A minibinder against the streptococcal arsenical resistance operon repressor

The target is the arsenical resistance operon repressor from Streptococcus, possibly a single domain of it: MLDISSDLVVFKALADSNRLRILDYLKKGKSCACDLSDNLGIPQTALSYHMRILCQAKLVKSEQVGKWKHYQLNDNANEQLQSKIDKYFHSVNKLSSYQCKGV

The starting binder has 84 residues: SNDDEKLIVALFSGMAKLLELALKAEKNGGDDDKEKKEFKKELEEIGEESEKNLKKAAKKTKDPKLAKSALQIFKSFFKAIKSQ

The two are predicted to dock like this:
């Protein structure tokens, strides 16, 4: 059974260069909004917009630590994405190498 | 690389466009033969345009394994959506 709305949210979240750069940066571990903004050259207001999209897609999770938000990759982000892609492919083993590079 | 990012963006943008169309058709019920024909025509047009854009991005990437994987993923996805 296809959950088209859920799949659409995830695929839209990945269809942006800045969001891909954020995901790649977060491979290093949990980061605060200021570090992400400074290192990626993304103003904090735009960063908040992107993070809302990534959190809605369950690729990133946020935590409030005092006044500041911290972000990290969701532990099951690769599993979730692989599962959504596998609905459309029964025997494609090459998805795991793609996921390791992008997400 | 920037070209690898553009390839991945093209892949997921194309898949998202096809899913948006599928969601729209699902919401409309899809019982009318005219609506089914229009859906299949629009699906083919969007899918072919998206595949063309993906192939263009794939030519610019210097990672042939990624390019092959992205093209395989899209072609399989397009086929799956068409068969619904």
């Amino acid at each position: 059974m296809l959950d088209i709305s859920s799949d659409l949210v995830v695929f839209k979240a990945l269809a942006d260069s800045n969001r891909l750069r954020i995901l790649d940066y977060l491979k290093k571990g949990k980061s605060c909004a200021c570090d992400l903004s400074d290192n990626l050259g993304i103003p904090q207001t735009a960063l908040s917009y992107h993070m809302r999209i990534l959190c809605q897609a369950k690729l990133v999770k946020s935590e409030q630590v005092g006044k500041w938000k911290h972000y990290q990759l969701n532990d099951n982000a690769n599993e979730q994405l692989q599962s959504k892609i596998d609905k459309y492919f029964h025997s494609v083993n090459k998805l795991s190498s793609y996921q390791c590079k992008g997400v | 690389s920037n070209d690898d990012e553009k390839l991945i963006v093209a892949l997921f943008s194309g898949m998202a466009k096809l899913l948006e169309l599928a969601l729209k058709a699902e919401k409309n019920g899809g019982d009318d033969d005219k609506e089914k024909k229009e859906f299949k025509k629009e699906l083919e047009e969007i899918g072919e345009e998206s595949e063309k854009n993906l192939k263009k991005a794939a030519k610019k990437t210097k990672d042939p394994k990624l390019a092959k994987s992205a093209l395989q993923i899209f072609k399989s996805f397009f086929k799956a959506i068409k068969s619904q």

The binder's first helix lies along a largely nonpolar target surface formed by Ile4, Leu8, Phe11, Leu14, Ala15 and Leu20, with charged Asp7, Lys12, Asp16 and Arg21 alongside. Its third helix meets the target's Phe11, Tyr88, Phe89 and Tyr98. All structures and outcomes here are computational estimates, and none has been measured.

Each mutant is compared with the parent, the best design up to that point. Edited positions belong to the binder, and the residues they touch belong to the target.

The first mutant is p.Ser13Asp/p.Leu23His/p.Phe77Ser. In the parent, Ser13 grazes Ala15, Leu23 rests on Ile4, and Phe77 lies against Phe11 and Tyr88. The model estimates that these edits greatly diminish binding. Asp13 and His23 keep the old partners, but Ser77 meets Phe89 instead, and the binder's Phe12, Ala16 and Ala80 all lose contacts. Putting polar groups against nonpolar surfaces is the likely cost.

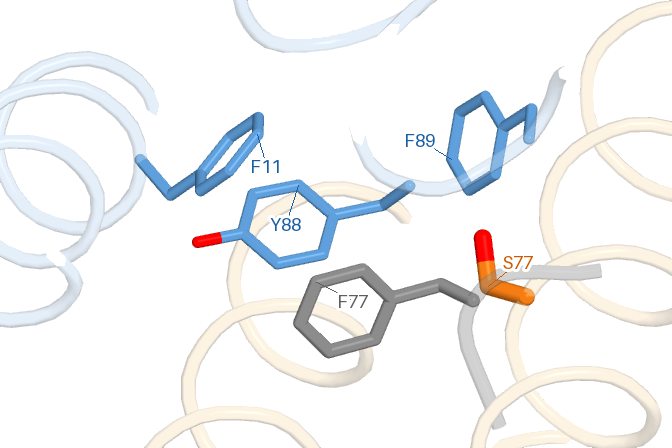
Position 77 in p.Phe77Ser near target Phe11, Tyr88 and Phe89, with the old side chain gray, the new one orange and target residues blue. These views use one predicted model apiece and draw its polar contacts as dashes; a bond that most other predictions lack is treated as absent in the text.

In p.Glu5Arg/p.Glu26Gln/p.Ser69Thr, Glu5 starts out against Arg21, while Glu26 and Ser69 only brush Ile4 and Ser97, respectively. The combination is predicted to strengthen binding, and it becomes the parent. Arg5 reaches Leu20 as well as Arg21, Gln26 skims the target's amino terminus, and Thr69 grazes Tyr98. Arginine's long hydrocarbon stem may cover enough surface to offset the like charge of Arg21, but no edit is tested alone.

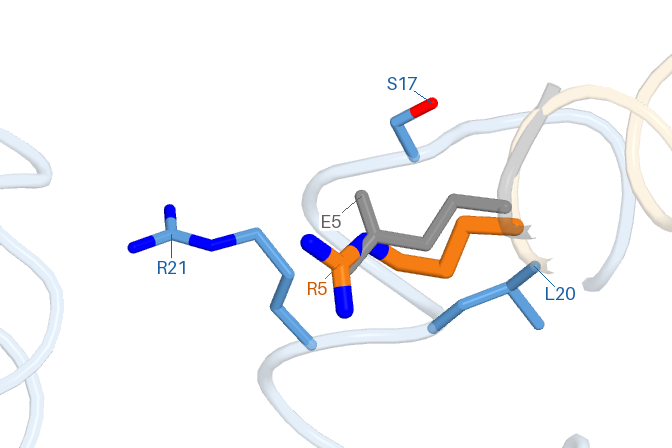
The edit p.Glu5Arg beside target Ser17, Leu20 and Arg21.

The mutant p.Met15Asn/p.Leu19Pro/p.Lys65Arg alters Met15, which touches Phe11, and Leu19, which sits among Ile4, Asp7, Leu8 and Phe11; Lys65 has no steady partner. Against the parent, predicted binding is far weaker, and no reliable complex emerges. Proline probably disrupts the first helix, while asparagine is a poor substitute for methionine against an aromatic ring.

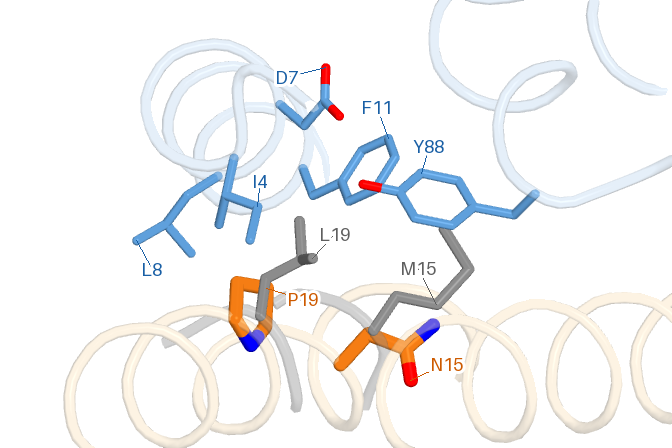
The edits p.Leu19Pro and p.Met15Asn laid onto the parent's pose, near target Ile4, Asp7, Leu8 and Phe11.

Next comes p.Val9Leu/p.Ala22Leu/p.Gln26Glu. Val9 lies against Ala15, Asp16 and Ser17, and both Ala22 and Gln26 lightly touch Ile4. If the binder acquires these edits, the complex is expected to be less stable. Leu22 settles against Ile4, but Leu9 loses Ser17, and Glu26 no longer skims Met1 and Leu2. Valine's compact shape may fit its site better, though the other edits could contribute.

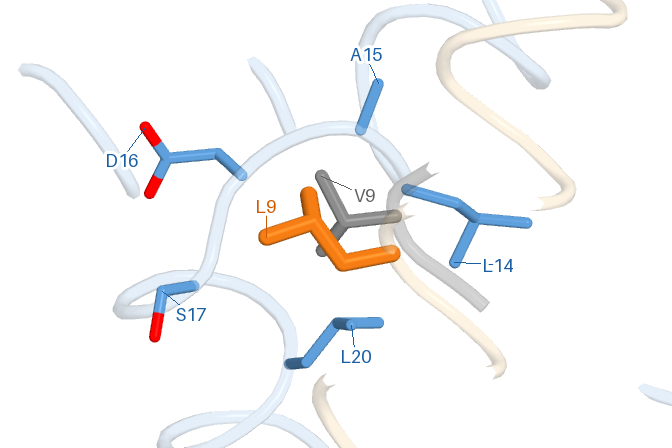
The edit p.Val9Leu beside target Ala15, Asp16 and Ser17.

The pair p.Arg5Asp/p.Ala16Leu replaces Arg5, which contacts Leu20 and Arg21, and Ala16, which faces Phe11 and Lys12. This variant is computed to be a much weaker binder than the parent. Asp5 hardly reaches the target, Leu16 adds Leu8, the pose shifts, and the binder's Glu20 loses its salt bridge to Lys12. Leucine may wedge the helix away, and aspartate seems too short to profit from the opposite charge of Arg21.

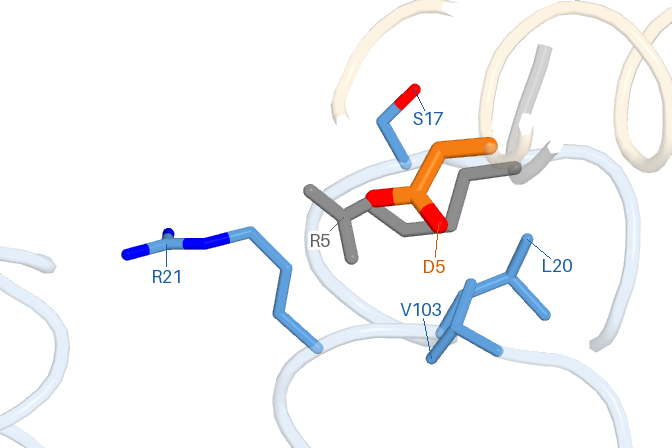
The edit p.Arg5Asp beside target Ser17, Leu20 and Arg21.

On the third helix, p.Ser76Ala/p.Phe77Val changes Ser76, which touches Phe89, and Phe77, which spans Phe11 and Tyr88. In predicted binding, the mutant is superior to the parent and takes its place. Ala76 contacts both Tyr88 and Phe89, Val77 keeps Tyr88 alone, and the binder's Arg5 gains Ser17. Smaller side chains that are still nonpolar may let the helix nestle against the two rings.

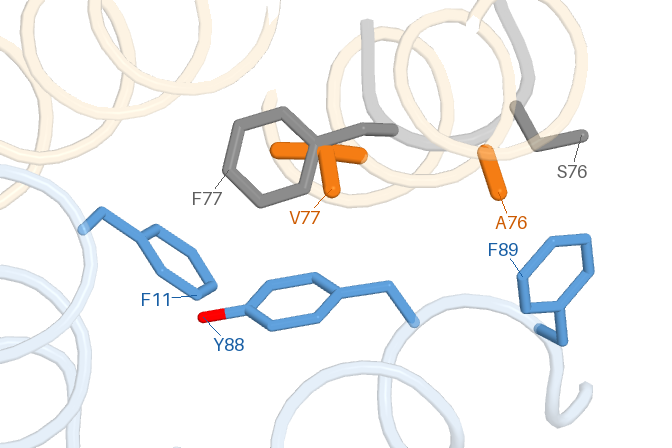
The edits p.Ser76Ala and p.Phe77Val among target Phe11, Tyr88 and Phe89.

In p.Val9Asn/p.Met15Phe/p.Ala80Trp, the outgoing residues are Val9 against Ala15 to Ser17, Met15 against Phe11, and Ala80 against Tyr88. The model estimates a large loss of binding and cannot place the binder with confidence. Two bulky rings may crowd the interface while asparagine removes a nonpolar contact, but without a structure this is conjecture.

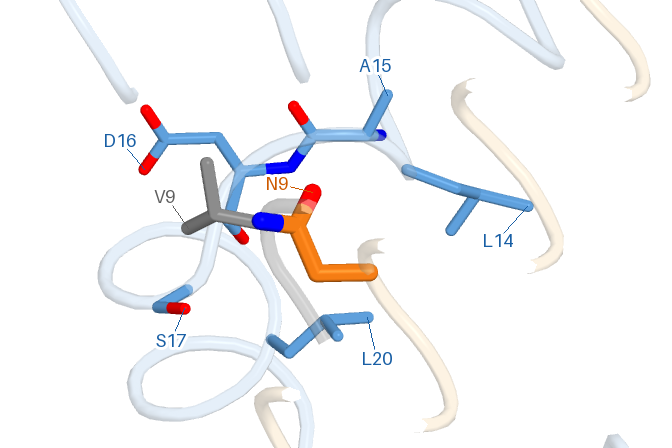
The edit p.Val9Asn with target Ala15, Asp16 and Ser17.

The mutant p.Met15Phe/p.Leu19Tyr/p.Val77Phe puts rings in place of Met15 and Leu19, both touching Phe11, and Val77, which touches Tyr88. These edits are predicted to weaken binding sharply. All three rings contact Phe11, Tyr19 forms hydrogen bonds to Asp7 and Tyr88, and the pose shifts. Crowding around Phe11 plausibly outweighs the new bonds.

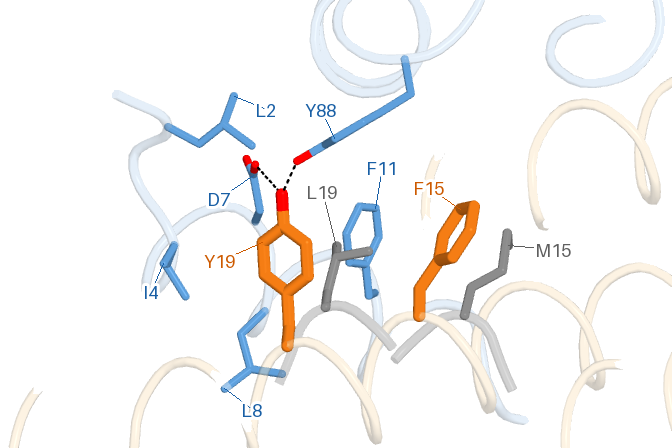
The edits p.Leu19Tyr and p.Met15Phe near target Asp7, Phe11 and Tyr88.

With p.Val9Ala/p.Ser13Leu/p.Ala76Ser, the edits fall on Val9 beside Ala15 to Ser17, Ser13 at the edge of Ala15, and Ala76 against Tyr88 and Phe89. Compared with the parent, modelled binding is much weaker. Leu13 presses on Ala15, but Ser76 loses Tyr88, and neither Ala9 nor the binder's Arg5 reaches Ser17. Alanine may underfill position 9, and leucine may hold the neighboring turn of helix off the target.

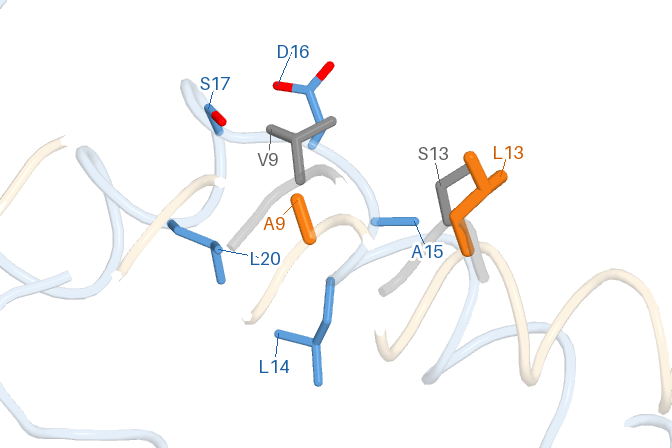
The edits p.Val9Ala and p.Ser13Leu near target Ala15, Asp16 and Ser17.

The pair p.Gln72Ser/p.Lys79Ala shortens Gln72, which grazes Phe89, and Lys79, which has no steady contact. Should the binder acquire both, the complex is predicted to be about as stable as before, so the parent stays. Ser72 still grazes Phe89 and Ala79 meets Val92; elsewhere, the binder's Leu23 gains Ser5 and its Ala16 loses Phe11. Both edited positions appear peripheral.

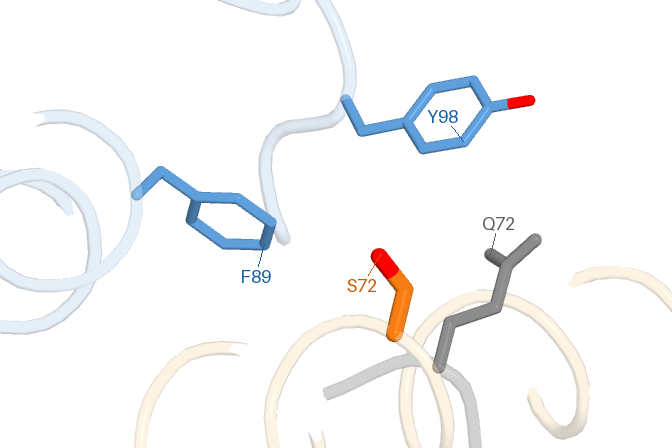
The edit p.Gln72Ser near target Phe89 and Tyr98.

In p.Val9Leu/p.Ser13Met/p.Glu20Met, the old Val9 and Ser13 flank Ala15, while Glu20 touches Leu8 and forms the salt bridge with Lys12. This variant is expected to be a far weaker binder than the parent. It yields no trustworthy pose. Enlarging both residues around Ala15 may keep the helix from seating, and the role of the missing charge cannot be separated here.

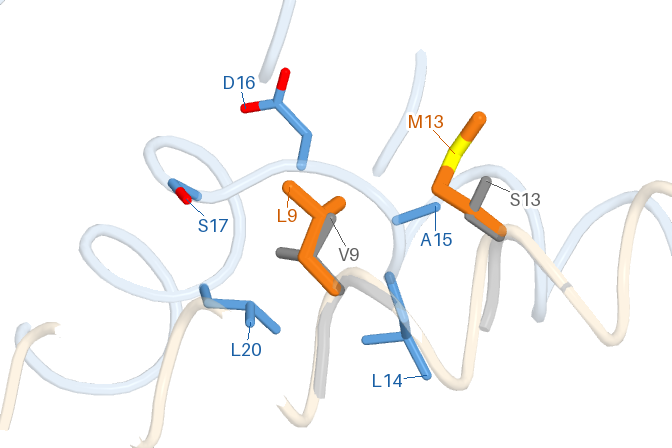
The edits p.Val9Leu and p.Ser13Met laid onto the parent's pose, near target Ala15, Asp16 and Ser17.

The mutant p.Gln72Arg/p.Val77Ala/p.Gln84Leu changes Val77, which rests on Tyr88, and two glutamines, Gln72 skimming Phe89 and Gln84 skimming Leu2. In modelled binding, it is inferior to the parent. The new residues keep those partners, Leu84 also brushes Ile4, and the binder's Ile81 closes on Tyr88. The contacts do not explain the loss, although alanine may cover the ring less well than valine.

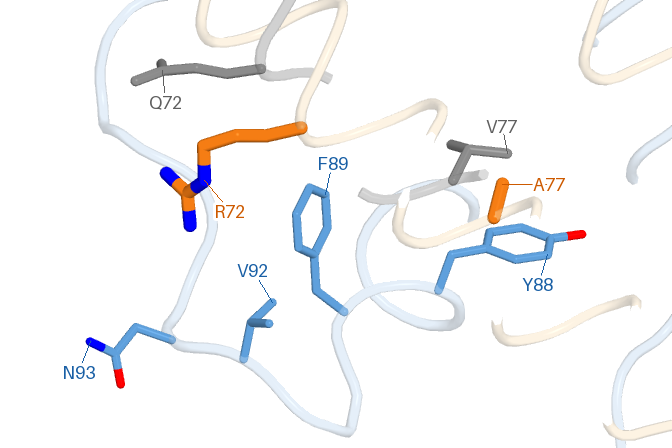
The edits p.Gln72Arg and p.Val77Ala near target Tyr88 and Phe89.

In p.Ser13Thr/p.Glu45Lys, Ser13 is in slight contact with Ala15, and Glu45, on the second helix, has no steady partner. The model estimates essentially no change in binding, and the parent is kept. Thr13 grazes Ala15, Lys45 stays clear of the target, and the binder's Gln72 draws closer to Phe89. An extra methyl group at position 13 seems easily accommodated.

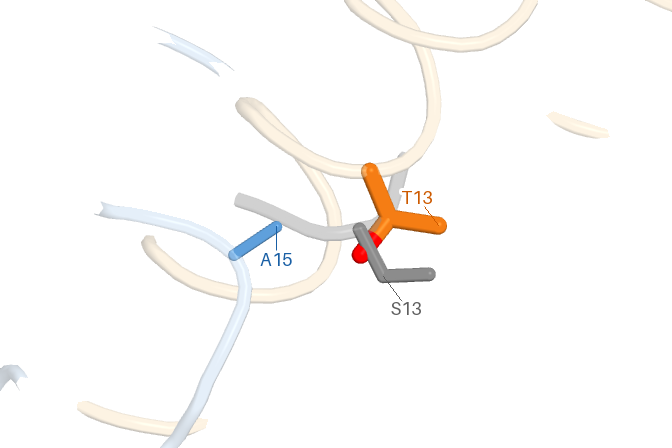
The edit p.Ser13Thr beside target Ala15.

The mutant p.Arg5Ile/p.Ala76Ser/p.Val77Phe replaces Arg5, which touches Ser17, Leu20 and Arg21, and restores the starting residues where Ala76 and Val77 meet Tyr88. The set is predicted to weaken binding. Ile5 loses Arg21, Ser76 loses Tyr88, and Phe77 regains Phe11. Undoing the earlier gain on the third helix could account for this, so isoleucine's own effect is uncertain.

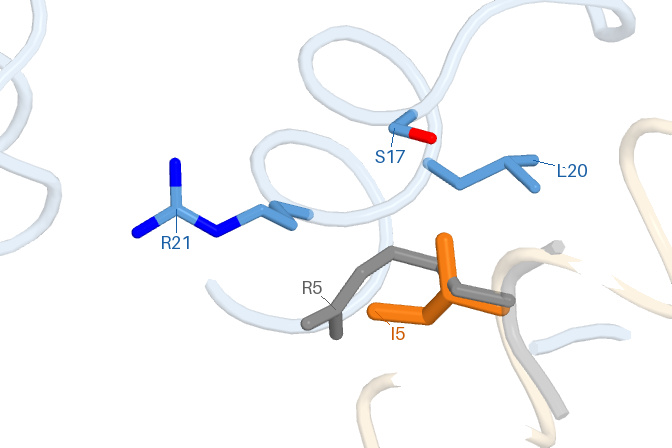
The edit p.Arg5Ile beside target Ser17, Leu20 and Arg21.

The pair p.Ser13Thr/p.Phe39His edits Ser13, at the margin of Ala15, and Phe39, a second-helix residue with no steady target contact. Against the parent, predicted binding is about equivalent, and neither edit is retained. Thr13 again just reaches Ala15, and His39 finds no partner, consistent with the second helix lying outside the interface.

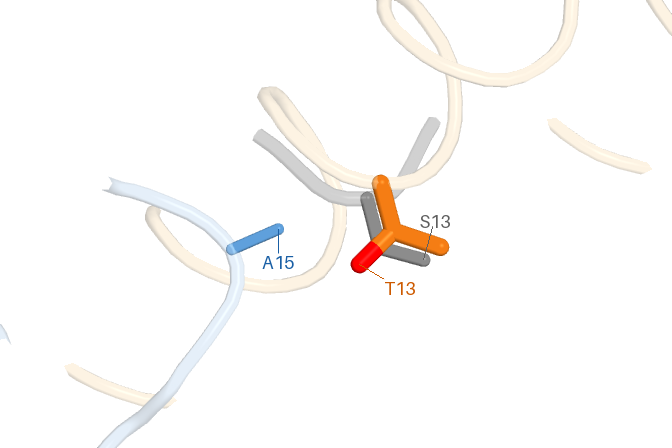
The edit p.Ser13Thr next to target Ala15.

In p.Glu20Ala/p.Ile81Met, Glu20 starts against Leu8 and paired with Lys12, while Ile81 brushes Tyr88. With these edits, the complex is expected to be about as stable as before, and the parent stands. Ala20 keeps Leu8 but gives up the salt bridge, and Met81 lies more firmly on Tyr88. Either the bridge contributes little, as is common for exposed ion pairs, or methionine compensates.

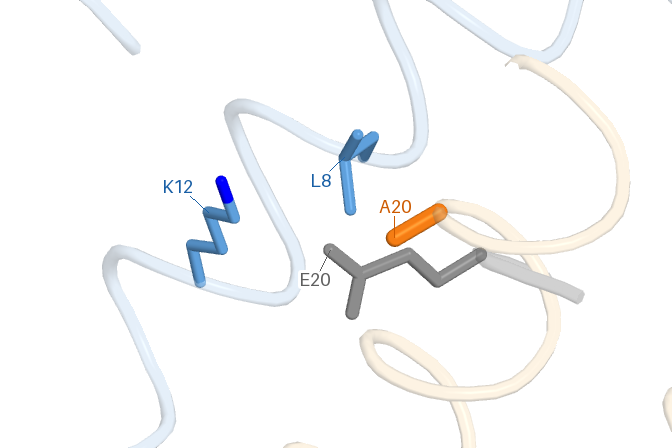
The edit p.Glu20Ala beside target Leu8 and Lys12.

The best design overall carries p.Glu5Arg/p.Glu26Gln/p.Ser69Thr/p.Ser76Ala/p.Phe77Val. It is predicted to bind far better than the starting binder, with a confidently modelled interface.

Its sequence is: SNDDRKLIVALFSGMAKLLELALKAQKNGGDDDKEKKEFKKELEEIGEESEKNLKKAAKKTKDPKLAKTALQIFKAVFKAIKSQ

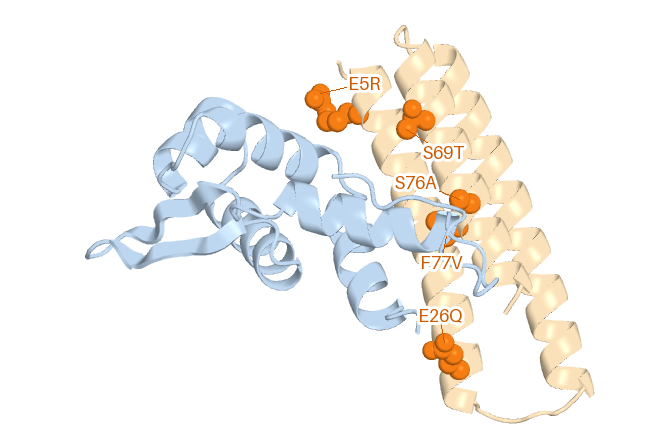
The whole final complex, with the target pale blue, the binder pale orange, and side chains that differ from the start as orange spheres.

The predictions favor a closely fitted, mostly nonpolar face, though the edits come in groups and single-position preferences remain inferences. On the binder's first helix, Phe12, Met15, Ala16 and Leu19 surround the target's Phe11, while Ile8 covers Leu20 and Leu23 covers Ile4. Position 9 appears to suit valine against Ala15 to Ser17, since every mutant that replaces it fares worse. Position 13 takes a small neutral residue, serine or threonine, and position 5 accommodates a long arginine across Ser17, Leu20 and Arg21 despite the like charge.

On the third helix, the predictions favor compact nonpolar side chains, with Ile73 against the target's Ile85 and Phe89, and Ala76, Val77 and Ala80 around Tyr88. Binder positions 39, 45 and 79 look tolerant, and the Glu20 salt bridge may be dispensable. The changes to avoid, on these predictions, are proline within the first helix, polar residues at positions 15, 23 and 77, added bulk at 9, 13, 16 and 80, and extra rings crowded around the target's Phe11.